# Reading a nanobody interface with a bacterial DUF1285 protein

The target, a bacterial DUF1285 domain-containing protein: MESELKEMIIPKEDALFWLDKNGVWHGENGKFEHPKIIRHFNASIKKDDMGYHLCQPREGFLEKVYFTYEDTALFVIDIIEEKDAQLTLLLSTREPLILEPGQLYTCNDNLYVQTPEHCIKFSQRALVKISAFLEDDGENLCLDLGGVLHEIPEKDVCNSGQ

The starting binder, a nanobody: QVQLVETGGGLVQAGGSLRLSCVASGGTSRIYVMGWFRQAPGKERDFVAGIFVRNDDTYYQDSVKGRFTISRDNAKNTVYLQMNSLKPEDTAVYYCKARLLTEFSGYPPLEVWGRGTLVTVSS

The predicted pose of the binder on its target:
């Protein structure tokens, strides 16, 4: 029988950092600028019934630090074009996500992916890259994959935030 | 600066008991975990027991569960290790460690160590 690893919970009121609407981390002394720290933070994001947190194993316990975020906790940071005109999204955690076109929507001039577990915002860089696959025919924004058009709905109220 | 000073080590016969103390001084407000580690001759430093400052929850290495108890006196910034039913394999230098909360979520971790106190358990 496995021992359960003890969890150390730091509630978001006590966290010394937060994530802004553009996917930039902030701490006591301003914006994070060091690439290794930023990469570590992004790679450590997990979600459970209490919400998004940084999840890090320590000697003898699992540390969970819940944090405040302005829009979404996860971002699409890059797009990988597959050979068959399929798109794989690279998330801020550096995990891949196969794009399912029906999960896309726009809100307030931003593009989002809604999975069952997450609302994920496109970064500015990823938005520029996916624009090569977007068509606007005056009525509808569509994603063009291999000649097949997929309508992208616009929402009046965004499903992001705390 | 945080400083940790351990006391209470010594020589004891197998089956005996010792109580170690670790007094933290300096800027202690950011300490969120304190714990005990030990290093036997020729071996790596091993985790023994830890305590969360926020709620006094404790956690232990399996080999010491039921024999060792970690506790804390918040008013004195002191952490204790009560060691009962001591065995010769518990012989080691025991170190107190404090981990401090930072905006970078402990990456790299900010840790302070004491100088250690020797515990010798004779057979």

The binder's CDR1 and CDR2 loops meet a target surface that includes strand residues M8, I10 and F61. CDR3 reaches toward F17, F32 and a helix carrying K36, I37, H40 and F41. Numbering runs sequentially along each chain, without an antibody scheme, and every mutation is in the binder.

All structures and binding effects here are computed, and none has been measured.

## 1. G106->P and P108->Q

Would you expect G106->P with P108->Q, both in CDR3, to loosen the binder's hold?

Prediction: No, the hold tightens greatly. Glycine offers only a backbone hydrogen bond to target R58, whereas P106 nestles against target F17, F41, L54 and Q56 and bonds through its backbone to H40. Binder S105 gives up F17, F41 and Q56, while P109 gains R58. Position 108 makes no lasting contact either way.

Proline plausibly fills a hydrophobic pocket and stiffens the loop, though neither mutation is tested alone. Both carry forward into the current lead.

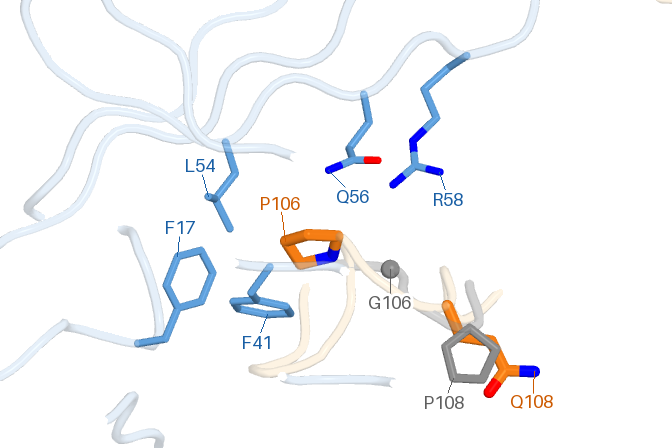
G106->P and P108->Q near target F17, F41, L54, Q56 and R58, with old side chains gray, new ones orange and target residues blue. Dashes in these pictures mark polar contacts in a single prediction; the text counts only contacts that most of the models share.

## 2. Y32->H and S105->D

Would Y32->H in CDR1 with S105->D in CDR3 be worth keeping?

Prediction: No, binding declines. Y32 touches target M8, I10 and E63, hydrogen bonding to the last, but histidine retains only M8. D105 gains a salt bridge to target R58 while bringing negative charge near E63. Lost packing or repulsion could be responsible.

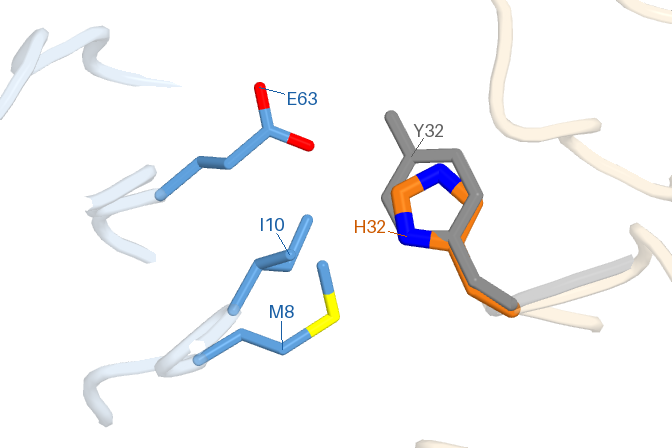
Y32->H beside target M8, I10 and E63.

## 3. F52->L and R99->G

Does F52->L in CDR2 with R99->G in CDR3 reduce affinity?

Prediction: Yes, it does. Leucine keeps target M8 and F61 but loses the ring's contact with E7. Glycine removes a positive charge near target R58, yet makes no stable contact itself. Any relief from repulsion seems outweighed, perhaps by poorer packing or a looser loop.

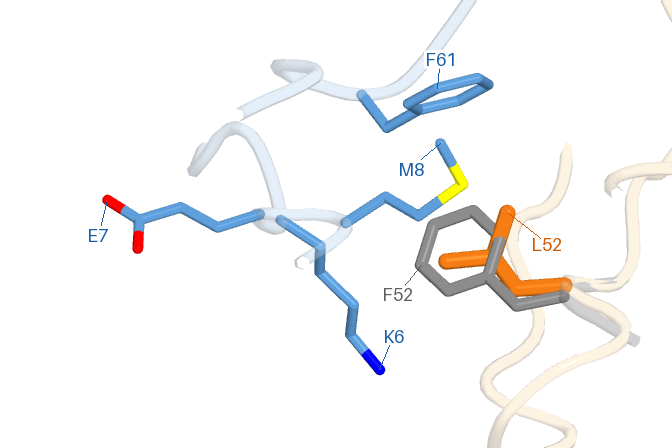
F52->L beside target K6, E7, M8 and F61.

## 4. F104->Y

How does the F104->Y design compare with the current lead in affinity?

Prediction: It matches closely. Either ring at this CDR3 position lies against target F32 and I37, and binder L101 picks up target I10. The added hydroxyl appears tolerated but finds no hydrogen-bond partner on the target, and F104 stays.

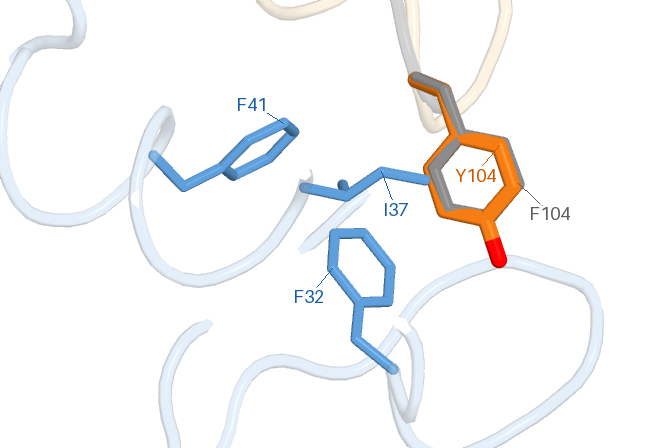
F104->Y beside target F32, I37 and F41.

## 5. Y32->I

Does the Y32->I design lose affinity?

Prediction: No, it gains affinity. Isoleucine keeps the CDR1 contacts with target M8 and I10 while giving up E63, hydrogen bond included. That bond is evidently dispensable, and a branched hydrocarbon may suit these nonpolar neighbors better. Histidine, by contrast, loses I10. I32 joins the current lead.

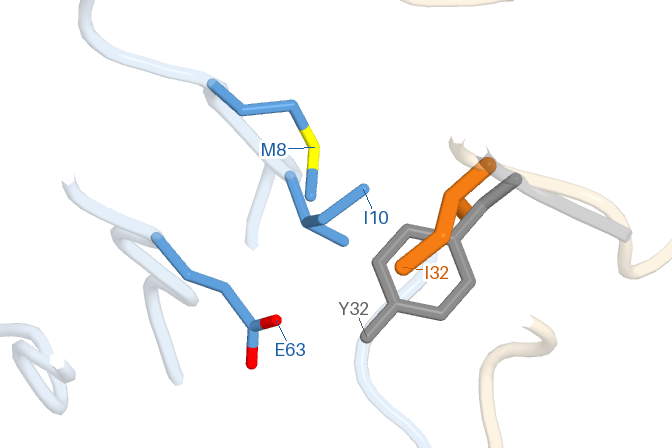
Y32->I beside target M8, I10 and E63.

## 6. Y59->W and S105->K

Suppose Y59->W in CDR2 and S105->K in CDR3 were present. Would this be a poorer binder?

Prediction: Yes, a far poorer one, with no reliable bound arrangement. In the current lead, Y59 rests on target G60 and F61, and the S105 backbone bonds to R58. Tryptophan might crowd its site, or lysine repel R58, but there are no trustworthy contacts to decide between them.

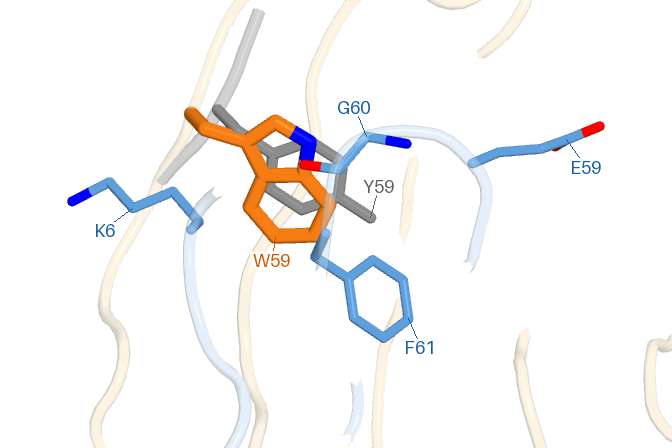
Y59->W with target K6, E59, G60 and F61.

## 7. Y107->D

Would you expect Y107->D in CDR3 to weaken the binder's grip?

Prediction: Yes, severely, and the model cannot place the binder with confidence. Tyrosine lies along K36, I37 and H40 of the target helix. Aspartate might seem a partner for K36, but a short, charged group probably cannot replace the ring's broad packing surface.

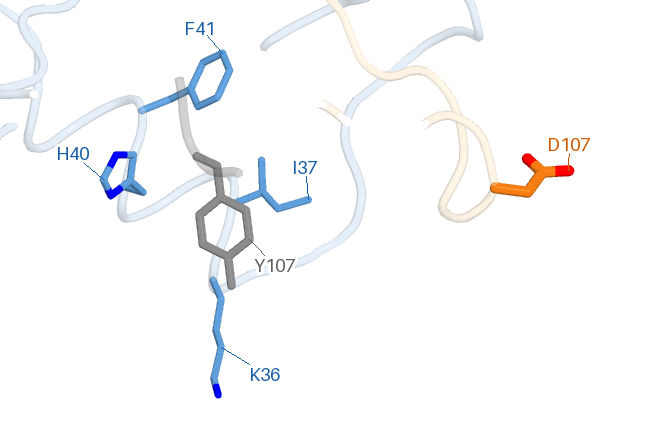
Y107->D, laid onto the earlier design's pose, beside target K36, I37, H40 and F41.

## 8. P106->Y and Y107->T

If P106->Y and Y107->T were adopted in CDR3, would they be worth keeping?

Prediction: No, binding declines sharply, and no dependable pose emerges. Tyrosine may be too large for proline's place among target F17, F41, L54 and Q56, while threonine may cover too little of the helix. Their effects cannot be separated.

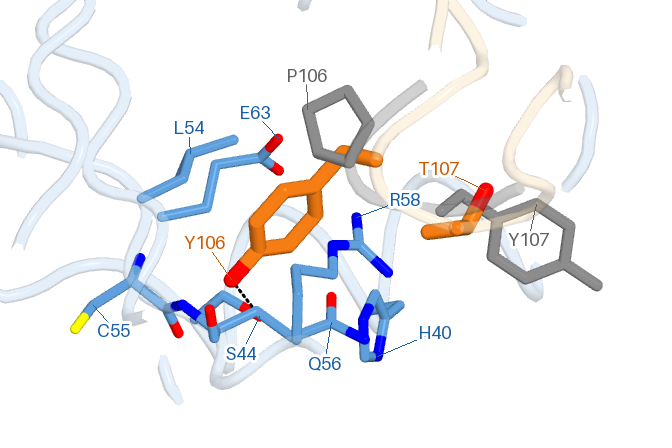
P106->Y and Y107->T with target H40, S44, L54, C55, Q56, R58 and E63.

## 9. S105->F and P106->I

Does S105->F with P106->I in CDR3 lower affinity?

Prediction: Yes, greatly. F105 adds contacts with target I10, F17, E63 and V65. I106 keeps F41 and L54 and reaches E63 and V65, but leaves F17, and binder P109 loses target R58. These extensive contacts do not explain the decline. Losing proline's rigidity or burying E63 against nonpolar groups might.

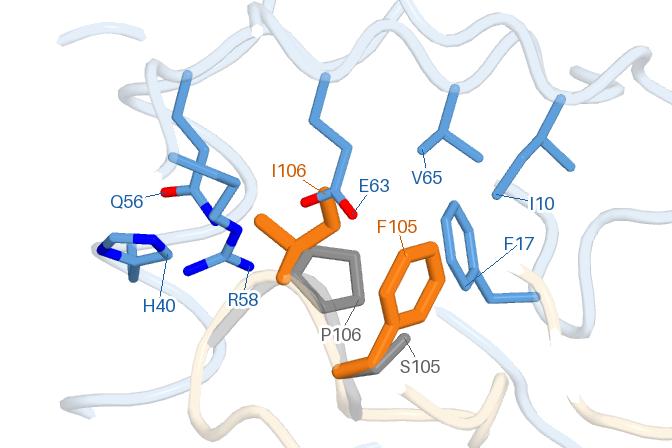
S105->F and P106->I among target I10, F17, H40, Q56, R58, E63 and V65.

## 10. F52->G

Where does the F52->G design stand in affinity against the current lead?

Prediction: It falls far short. This CDR2 ring spans target K6, E7, M8 and F61, whereas glycine only grazes M8. Binder I32 also loses target I10, and R54 loses P11, despite new framework contacts with target E59 and G60. The ring appears to anchor this side of the interface.

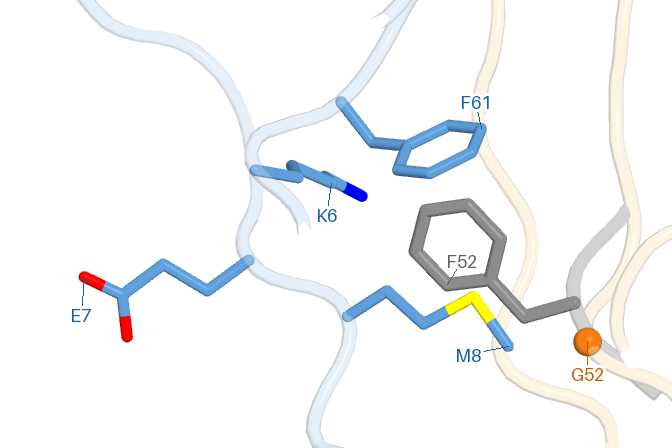
F52->G beside target K6, E7, M8 and F61.

## 11. Y107->F

Is affinity lost with Y107->F in CDR3?

Prediction: No, it is roughly preserved. Phenylalanine keeps target K36, I37 and H40 and also touches F41. Set beside the aspartate result, this suggests that the ring matters and the hydroxyl contributes little. The current lead keeps Y107.

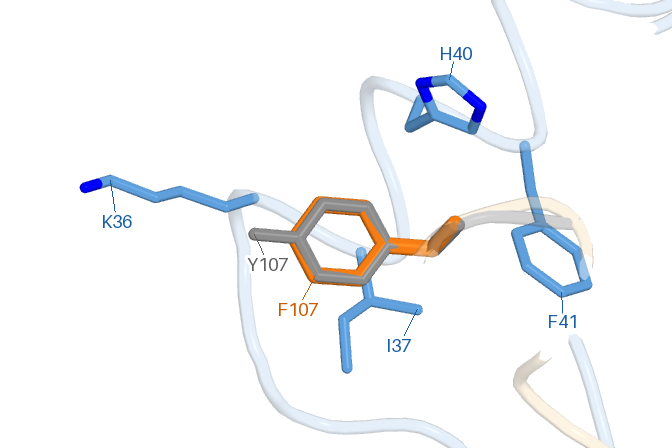
Y107->F beside target K36, I37, H40 and F41.

## 12. R30->F and F52->L

Suppose the binder carried R30->F in CDR1 and F52->L in CDR2. Would it bind less well?

Prediction: Yes, much less well, without a credible docked structure. R30 lies against target L16 and forms a salt bridge with E28, which phenylalanine cannot do. Leucine also removes the ring at 52, so the lost charge cannot take all the blame.

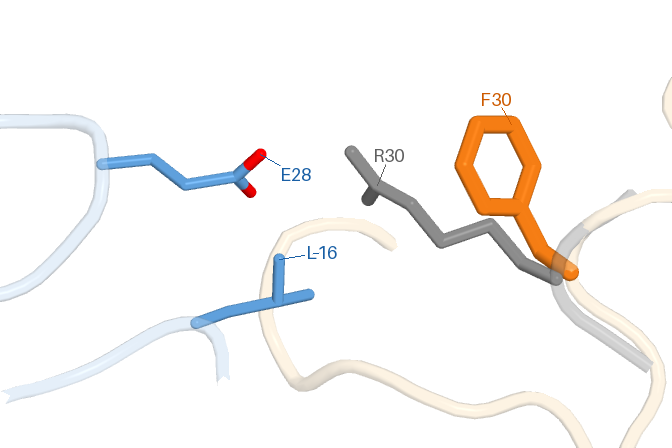
R30->F, laid onto the earlier design's pose, beside target L16 and E28.

## 13. F104->Q and P109->D

Would you expect F104->Q with P109->D in CDR3 to loosen the hold?

Prediction: Yes, it loosens greatly. Glutamine keeps target I37 but loses F32, and binder E103 loses its packing on target E28 and a hydrogen bond to N29. D109 replaces proline's packing on target R58 with a salt bridge. That pairing apparently cannot offset the lost packing or loop rigidity.

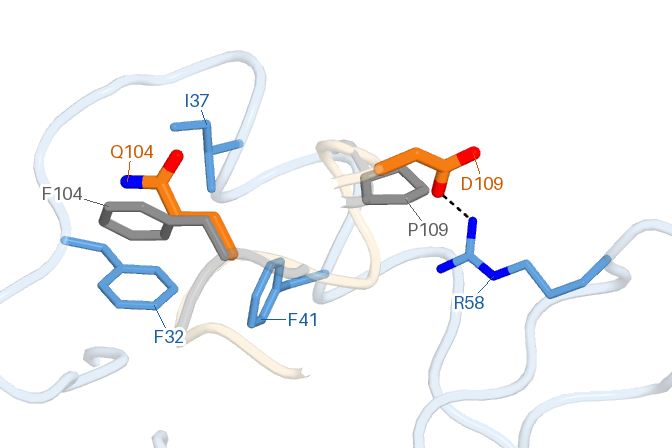
F104->Q and P109->D with target F32, I37, F41 and R58.

## 14. F104->A and Y107->F

Would F104->A with Y107->F in CDR3 be worth adopting?

Prediction: No, binding drops steeply. Alanine leaves target F32 and I37 and merely brushes F41, while F107 holds K36, I37 and H40. Binder E103 again loses contacts with target E28 and N29. Since Y107->F alone is about neutral, F104->A is the likely cause, and its lost ring may also have braced E103.

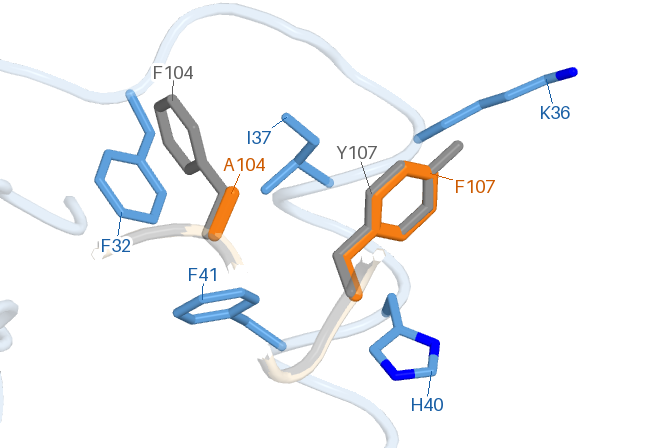
F104->A and Y107->F with target F32, K36, I37, H40 and F41.

## 15. R54->Y and Y59->E

Does R54->Y with Y59->E in CDR2 reduce affinity?

Prediction: Yes, affinity falls. Y54 keeps target P11 and adds I10, but exchanges the salt bridge to D14 for a hydrogen bond. E59 on the binder leaves target G60 and F61 to pair with K6, while F52 loses K6 and E7, and V33 loses F61. The new contacts seem a poor trade, though either mutation could be responsible.

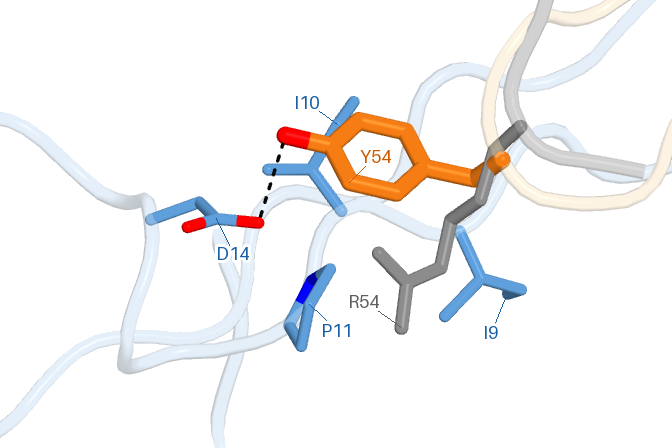
R54->Y beside target I9, I10, P11 and D14.

## 16. I32->T and F52->V

How does the design with I32->T in CDR1 and F52->V in CDR2 compare with the current lead?

Prediction: Its affinity falls far short. Each new side chain touches only target M8: threonine loses I10, and valine loses K6, E7 and F61. Shrinking both probably leaves this patch underpacked.

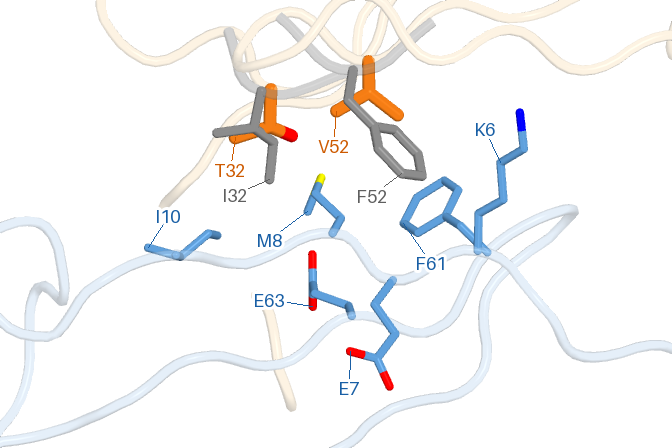
I32->T and F52->V with target K6, E7, M8, I10, F61 and E63.

## What this target wants

The best design overall is design 5, carrying Y32->I, G106->P and P108->Q. It has a confidently modeled interface and is predicted to bind far better than the start.

Its sequence: QVQLVETGGGLVQAGGSLRLSCVASGGTSRIIVMGWFRQAPGKERDFVAGIFVRNDDTYYQDSVKGRFTISRDNAKNTVYLQMNSLKPEDTAVYYCKARLLTEFSPYQPLEVWGRGTLVTVSS

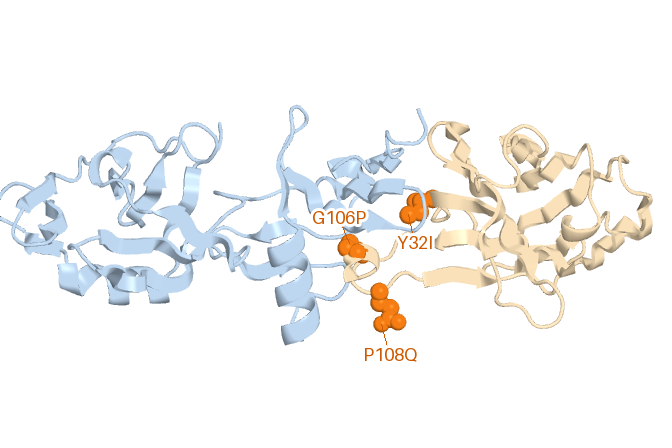
The whole final complex, target pale blue and binder pale orange, with side chains that differ from the start as orange spheres.

In CDR3, the predictions favor a compact proline at binder position 106 against target F17, F41 and L54, with aromatic rings at 104, facing F32 and I37, and at 107, along the helix. Phenylalanine and tyrosine serve about equally at either ring position. In CDR1 and CDR2, they favor isoleucine at 32 against target M8 and I10, and phenylalanine at 52 across M8 and F61.

Binder R30 and R54, paired with target E28 and D14, also look worth retaining, as do Y59, a small S105 and P109, although these are only changed alongside other mutations. The predictions argue against shrinking the anchoring rings, adding bulk at 105 and 106, or trading packing for a new salt bridge.